Target, an Actinomycetes polymerase nucleotidyl transferase domain-containing protein: MGLRRQPRRLGRLSGPVGRRVRRHRHDLVAAAADHRVKNLRMFGSVARGEDRPDSDVDPLADLPPGLSLFGLGKVEAELEAILGSRVDLIPAGDLKPGARARAERDLVAL

Starting nanobody: QVQLVESGGGLVQAGGSLRLSCAASGSISRIHAMGWYRQAPGKQRELVAAISYNGITEYADSVKGRFTISRDNAKNTVYLQMNSLKPGDTAVYYCNLGKREGGTLVDYWGQGTQVTVSS

Computed backbone of the complex, before any changes:
């Protein structure tokens, strides 16, 4: 099967926070998956390699149905501890069409 | 340490209203959310309403349209306005604060306030 697949573009995670995301990506994906959070994707300055050492990380993700505010906070706290930076997950379903289009141009799948 | 002080419970007739307050003090950095849970005798504690630090609200289906959670400008106090109360709302109501700490969300609880709705 000669499927065409986009590479993950992990090399684009070239800034100081982006490199930590790349280094810890398997742990981040595993922690998210334990909470049924899927398809973690970086976008914005982190995805473009334009992040600063103090940049927050706001990954896009697919959240399970019925995840509560407290459940989301628990996932974010776990990712934050792994990464060493503030993490606020953005549900993919919450993006407005214009913001989605801009985010999709920059996506780096983990 | 976080201290939560609740007030506003009591006895009320069905159809009546109560307003609960919960003030947080102590080590209150990195708050994710505050809210209210309730527990009736012989039942498990259940979420009633929550509000995140950036104002997103969540309600149990059984209270939607009747209860409203809000925060004041100090951001350390939450209120639960309870309208159209039913006997099934009778429970001990607990304030909860979820704080990001140590790679998880740590829960802090108030001591609870009794709400009794008579028919």
């Amino acid at each position: 099967m000669g499927l065409r697949r986009q590479p993950r573009r992990l090399g684009r995670l070239s800034g100081p926070v982006g490199r930590r995301v790349r280094r810890h990506r398997h742990d981040l994906v595993a922690a998210a998956a334990d909470h049924r959070v899927k398809n973690l994707r970086m976008f914005g300055s982190v995805a473009r390699g334009e992040d600063r050492p103090d940049s927050d990380v706001d990954p896009l993700a697919d959240l399970p149905p019925g995840l509560s505010l407290f459940g989301l906070g628990k996932v974010e706290a776990e990712l934050e501890a792994i990464l060493g930076s503030r993490v606020d997950l953005i549900p993919a379903g919450d993006l407005k069409p214009g913001a989605r289009a801009r985010a999709e141009r920059d996506l780096v799948a983990l | 340490q976080v201290q939560l002080v609740e007030s506003g419970g009591g006895l009320v007739q069905a159809g009546g209203s109560l307003r609960l307050s919960c003030a947080a003090s102590g080590s209150i950095s990195r708050i994710h959310a505050m809210g209210w849970y309730r527990q009736a005798p012989g039942k498990q504690r259940e979420l009633v309403a929550a509000i995140s630090y950036n104002g997103i609200t969540e309600y149990a289906d059984s209270v939607k349209g009747r209860f409203t959670i809000s925060r004041d400008n100090a951001k350390n106090t939450v209120y639960l306005q309870m309208n159209s109360l039913k006997p099934g709302d009778t429970a001990v109501y607990y304030c909860n604060l979820g704080k990001r700490e140590g790679g998880t969300l740590v829960d802090y609880w108030g001591q609870g306030t009794q709400v009794t709705v008579s028919s």

The target site ran from hydrophobic L69 and F70 along a helix to acidic E76 and E80, beside a loop bearing R86 and D88. All structures and binding outcomes here were computed, not measured. Numbering is sequential along each chain, and every substitution was in the binder.

## Variant 1

The substitutions were A to I at position 33, I to D at 56 and R to V at 100. A33 had rested against target F70 and I56 against L69, while R100 formed salt bridges with E76, E80 and D88. Predicted binding was far weaker than for the starting design, which remained the running best. No reliable pose emerged, possibly because of crowding at F70 or a charge beside L69.

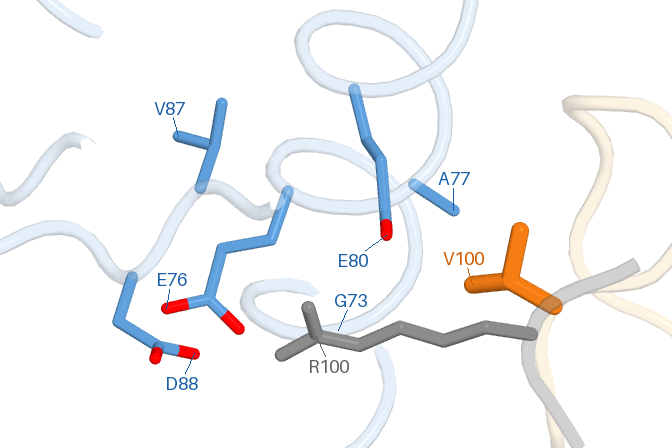
R to V at 100, overlaid on the earlier pose near target E76, E80 and D88, with the old side chain gray, the new orange and the target blue. The close-ups each come from a single predicted structure, whose polar contacts are dashed; the discussion ignores those that don't recur across predictions.

## Variant 2

This variant combined R to N at position 30 with R to S at 100. Both arginines had paired with target E80. It ranked higher and became the running best. S100 hydrogen-bonded to E80, and N30 grazed target R86. Binder H32 lost its hydrogen bond to target L69 but gained one to E76, and the binder's I31 backbone bonded to R86. Smaller side chains may have let CDR1 resettle, outweighing the lost salt bridges.

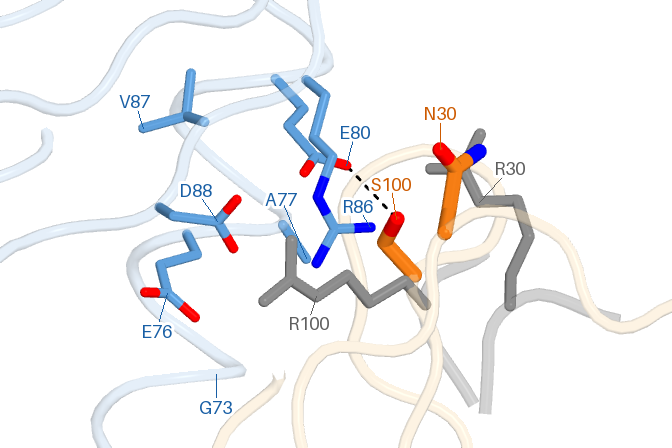
R to N at 30 and R to S at 100, near target E76, E80 and R86.

## Variant 3

E to N at position 58 replaced a residue that touched target S68 and hydrogen-bonded to the L69 backbone. Predicted affinity decreased. N58 kept only its packing against L69, probably being too short for the bond.

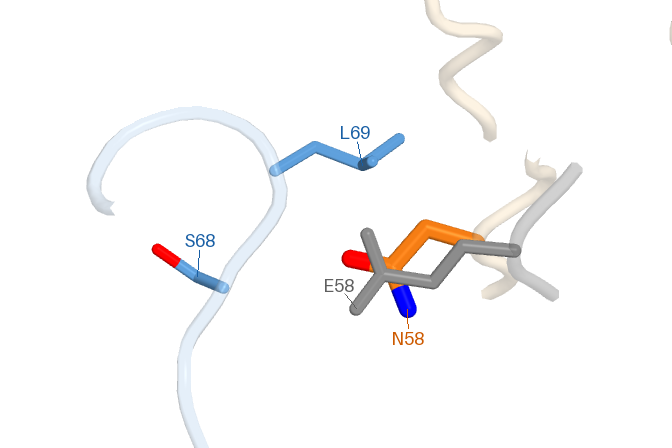
E to N at 58, beside target S68 and L69.

## Variant 4

G to L at position 35 came with S to N at 52. G35 had skimmed target F70, and S52 lay against L69. The variant ranked far lower and could not be placed with confidence. Either larger side chain may have lacked room.

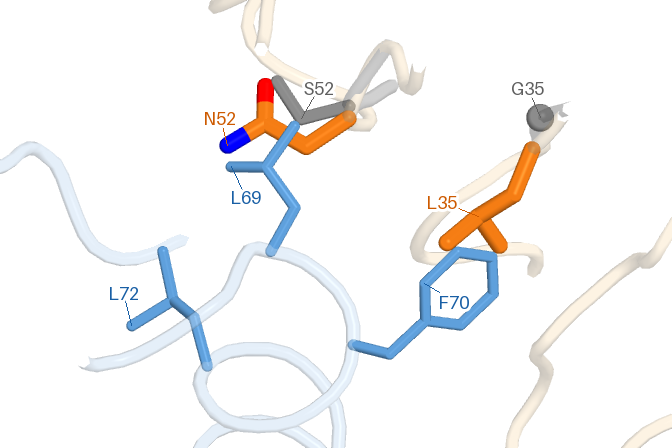
G to L at 35 and S to N at 52, overlaid on the earlier pose near target L69 and F70.

## Variant 5

A to Q at position 33, G to P at 35 and L to F at 105 altered three neighbors of target F70. Predicted binding was much weaker, with no dependable pose. Added bulk or a proline-distorted strand could have disrupted the fit around F70.

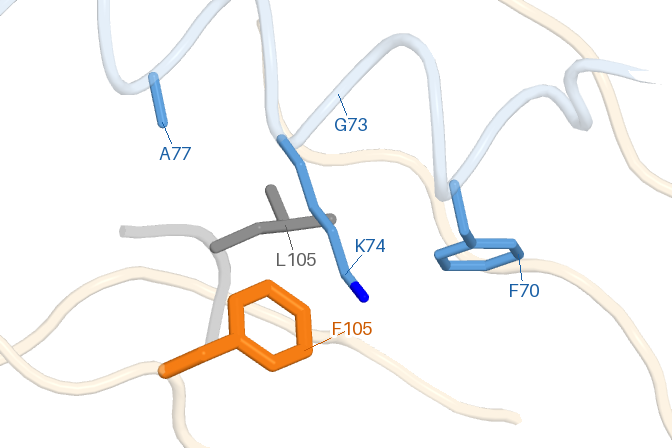
L to F at 105, overlaid on the earlier pose near target F70, G73 and K74.

## Variant 6

Next came N to V at position 96, G to W at 98 and S to F at 100. N96 and, faintly, G98 had touched target F70, while S100 bonded to E80. Predicted affinity decreased sharply, and the pose was uncertain. The large rings may have collided with the target helix.

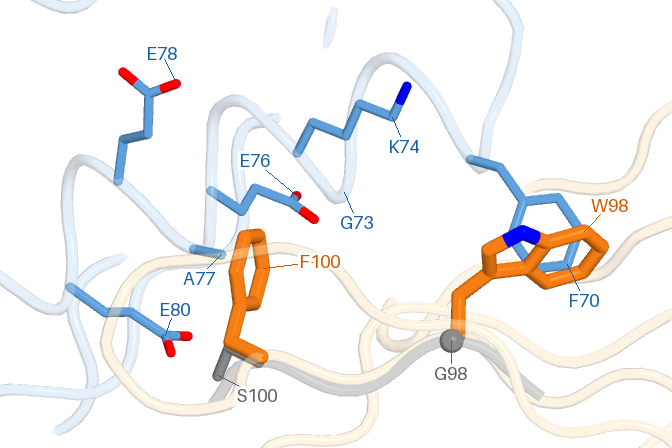
S to F at 100 and G to W at 98, overlaid on the earlier pose near target F70, A77 and E80.

## Variant 7

D to E at position 107 lengthened a side chain that had scarcely reached target F70. Predicted binding was stronger, making this the running best. E107 packed against F70, suggesting that the extra methylene supplied useful reach without changing the charge.

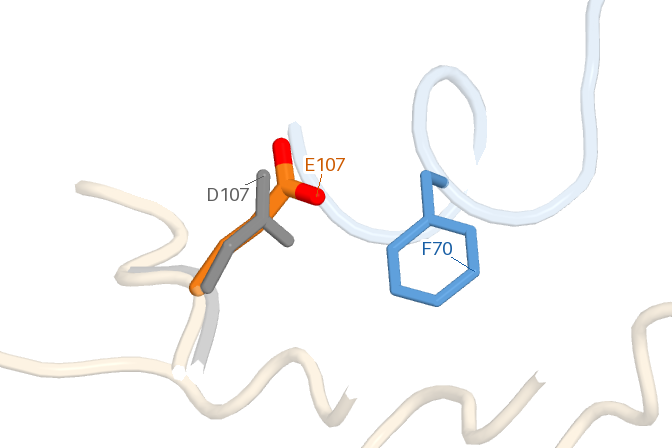
D to E at 107, beside target F70.

## Variant 8

The substitutions were T to I at position 57, L to I at 97 and G to D at 98. T57 had brushed target L69, and the other two F70. This variant ranked far lower. Neither isoleucine held a contact, D98 only grazed F70, and binder A33, A50 and N96 lost packing against the target's L69 and F70 patch. A carboxylate near that hydrophobic surface may have unsettled it.

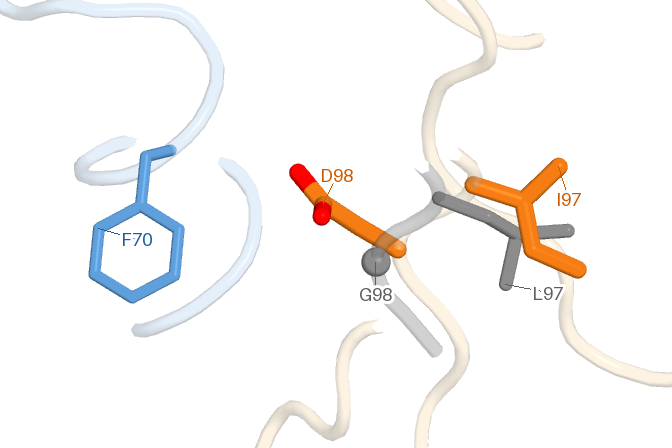
G to D at 98 and L to I at 97, near target F70.

## Variant 9

Y to D at position 53 accompanied N to M at 96 and G to L at 98. Y53 had leaned on target R86, while N96 and G98 bordered F70. Predicted affinity decreased greatly. D53 formed a salt bridge with R86 but sat near acidic target D88. M96 and L98 packed against F70, as did binder Y37, while binder L105 and E107 lost that contact. Repulsion and displaced packing may have outweighed the gains.

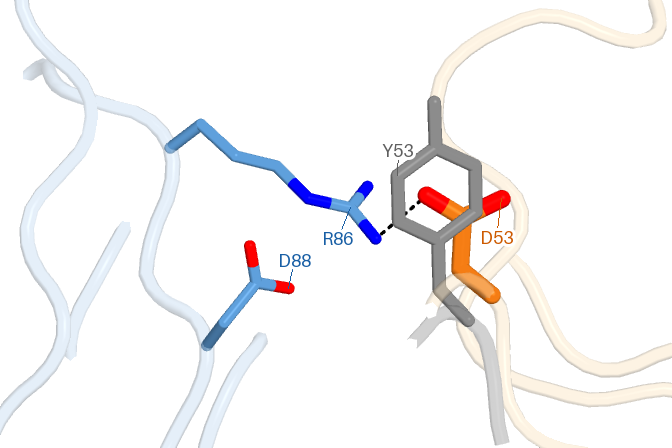
Y to D at 53, near target R86 and D88.

## Variant 10

N to E at position 30 changed a residue in light contact with target R86. Predicted binding was weaker. E30 lay close to target E80, and the two negative charges probably repelled.

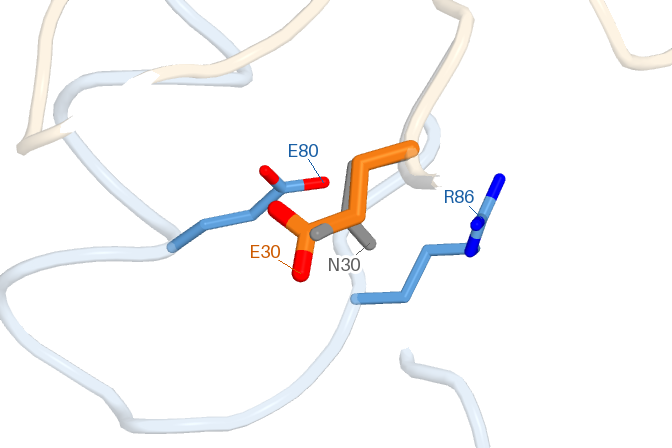
N to E at 30, near target E80 and R86.

## Variant 11

This variant paired A to S at position 50 with G to S at 103. A50 had nestled against target L69 and F70, and G103 skimmed A77, E78 and A81. It ranked much lower and gave no trustworthy pose. A hydroxyl against the hydrophobic patch, or lost flexibility in CDR3, could account for this.

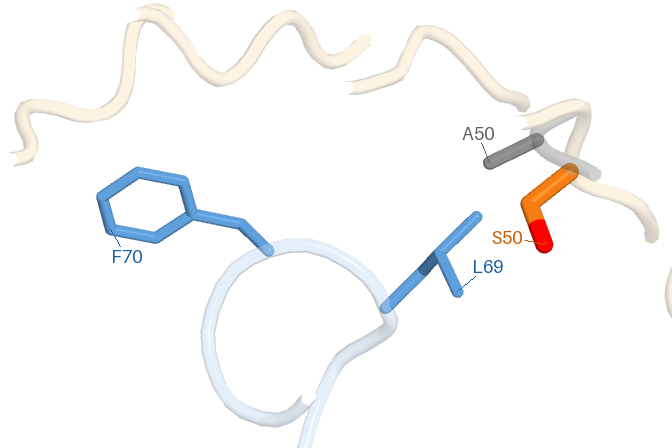
A to S at 50, overlaid on the earlier pose near target L69 and F70.

## Variant 12

L to T at position 105 replaced a side chain lying across target F70, G73 and K74. Predicted binding was far weaker, and no reliable pose was found. Short, polar threonine presumably could not cover this stretch of helix.

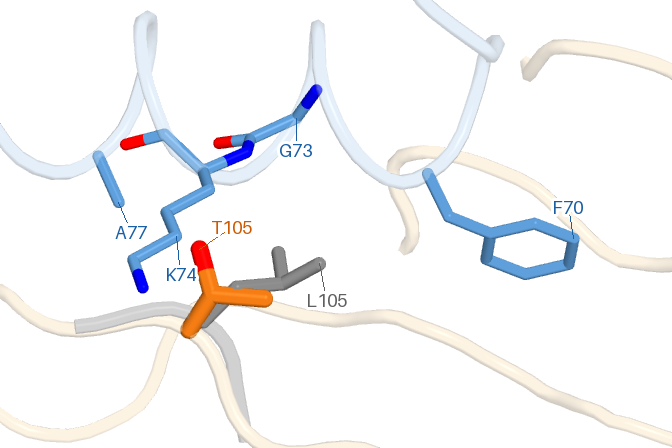
L to T at 105, overlaid on the earlier pose near target F70, G73 and K74.

## Variant 13

L to Y at position 105 exchanged the same leucine, over target F70, G73 and K74, for an aromatic residue. Predicted affinity decreased. Y105 hydrogen-bonded to the F70 backbone and lay against G73, K74 and A77, but neither it nor binder E107 packed against F70. Despite new contacts elsewhere, the ring seemed to fit less well than leucine.

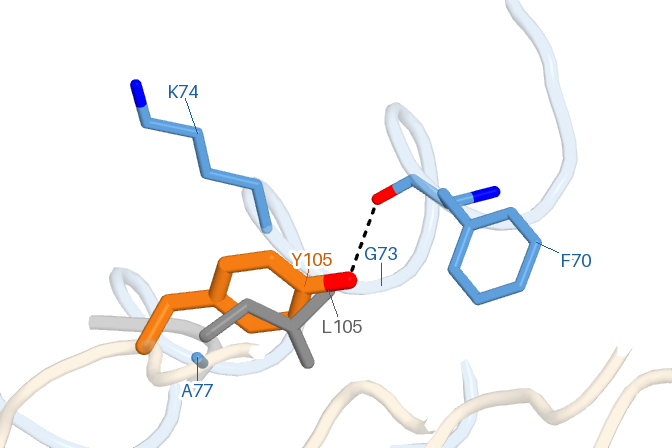
L to Y at 105, near target F70, G73, K74 and A77.

## Variant 14

I to L at position 56 was combined with G to W at 103. I56 had touched target L69 and P91, while G103 grazed A77, E78 and A81. The variant ranked lower. L56 kept both partners, W103 made only glancing contacts, and binder S100 lost its packing against A77. Tryptophan may have shifted CDR3 while adding little.

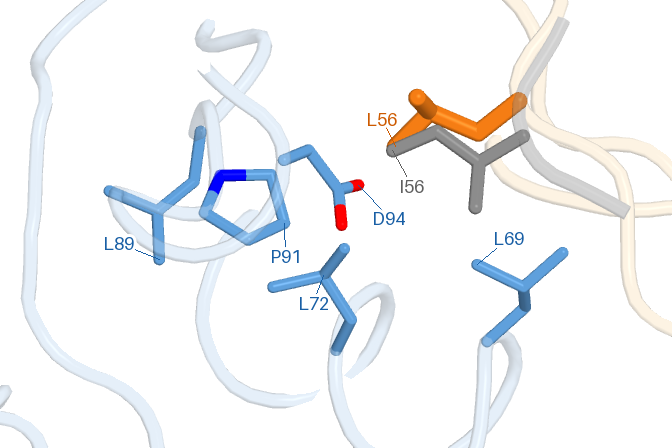
I to L at 56, near target L69, P91 and D94.

## Variant 15

The substitutions were S to F at position 29, H to K at 32 and I to L at 56. S29 had no lasting contact, H32 hydrogen-bonded to target E76 and E80, and I56 touched L69 and P91. Predicted affinity increased, and this became the running best.

K32 formed salt bridges with target E76, E80 and D88 and bonded to the V87 backbone, although positive R86 was close. L56 also reached target D94, binder N30 gained hydrogen bonds to E80 and R86, and F29 made no stable contact. Lysine's match to the acidic cluster was a plausible cause, but no variant isolated it.

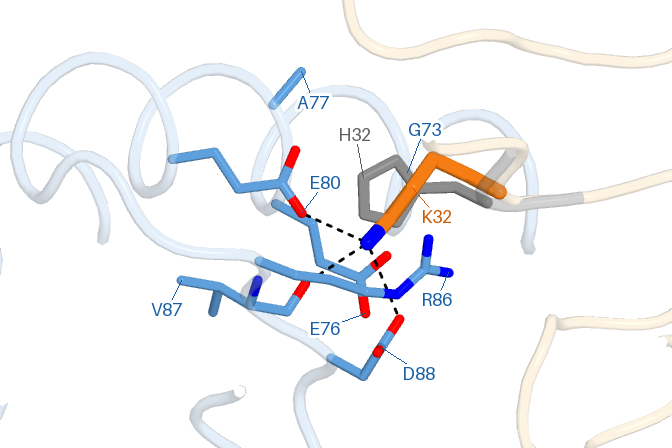
H to K at 32, among target E76, E80, R86, V87 and D88.

## Variant 16

S to V at position 52, Y to L at 53 and L to M at 97 replaced residues touching target L69, R86 and, marginally, F70, respectively. Predicted binding was weaker. V52 and M97 kept similar contacts, but L53 lost R86, as did the binder's I31 backbone. The tyrosine may have helped hold that arginine in place.

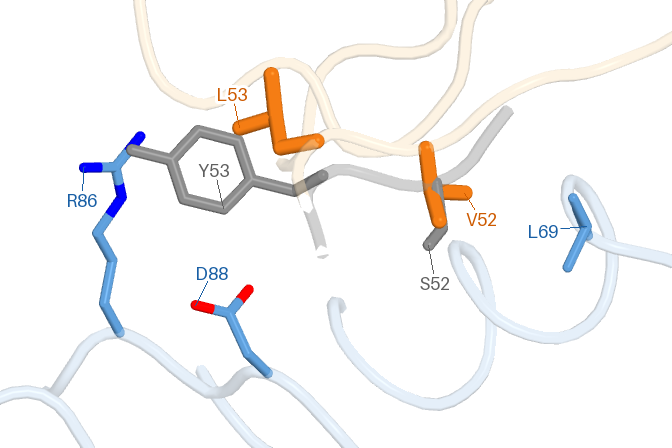
S to V at 52 and Y to L at 53, near target L69, R86 and D88.

## Overall best design

Variant 15 was the overall best and ranked far higher than the start, with a confidently predicted interface. It carried F29, N30, K32, L56, S100 and E107.

Its sequence: QVQLVESGGGLVQAGGSLRLSCAASGSIFNIKAMGWYRQAPGKQRELVAAISYNGLTEYADSVKGRFTISRDNAKNTVYLQMNSLKPGDTAVYYCNLGKSEGGTLVEYWGQGTQVTVSS

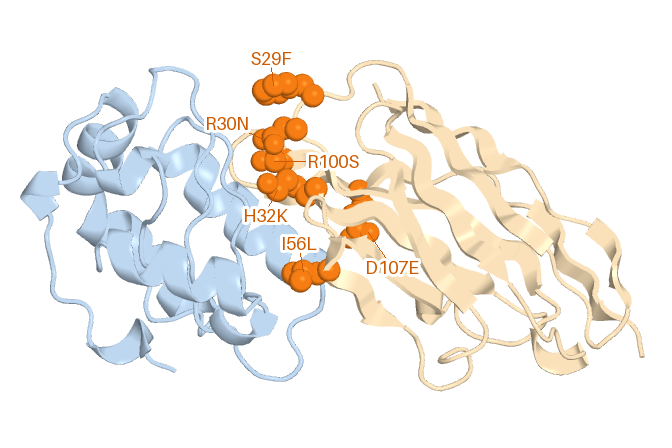
The whole final complex, with the target pale blue, the binder pale orange and side chains that differ from the start as orange spheres.

## What the predictions favored

Around target L69 and F70, the predictions favored a close, largely nonpolar fit: small binder residues A33, G35, A50, S52 and G98, with packing from L56, N96 and especially L105. Glutamate did better than the shorter side chain at both 58 and 107.

At target E76, E80 and D88, they favored a combination of binder K32 with small, neutral hydrogen-bonding residues at 30 and 100, while binder Y53 and the I31 backbone engaged target R86.

They disfavored glutamate at binder position 30 and threonine or tyrosine at 105. Variants that added bulk or polarity at the small positions around L69 and F70 also ranked lower, though those substitutions were only tried in combination.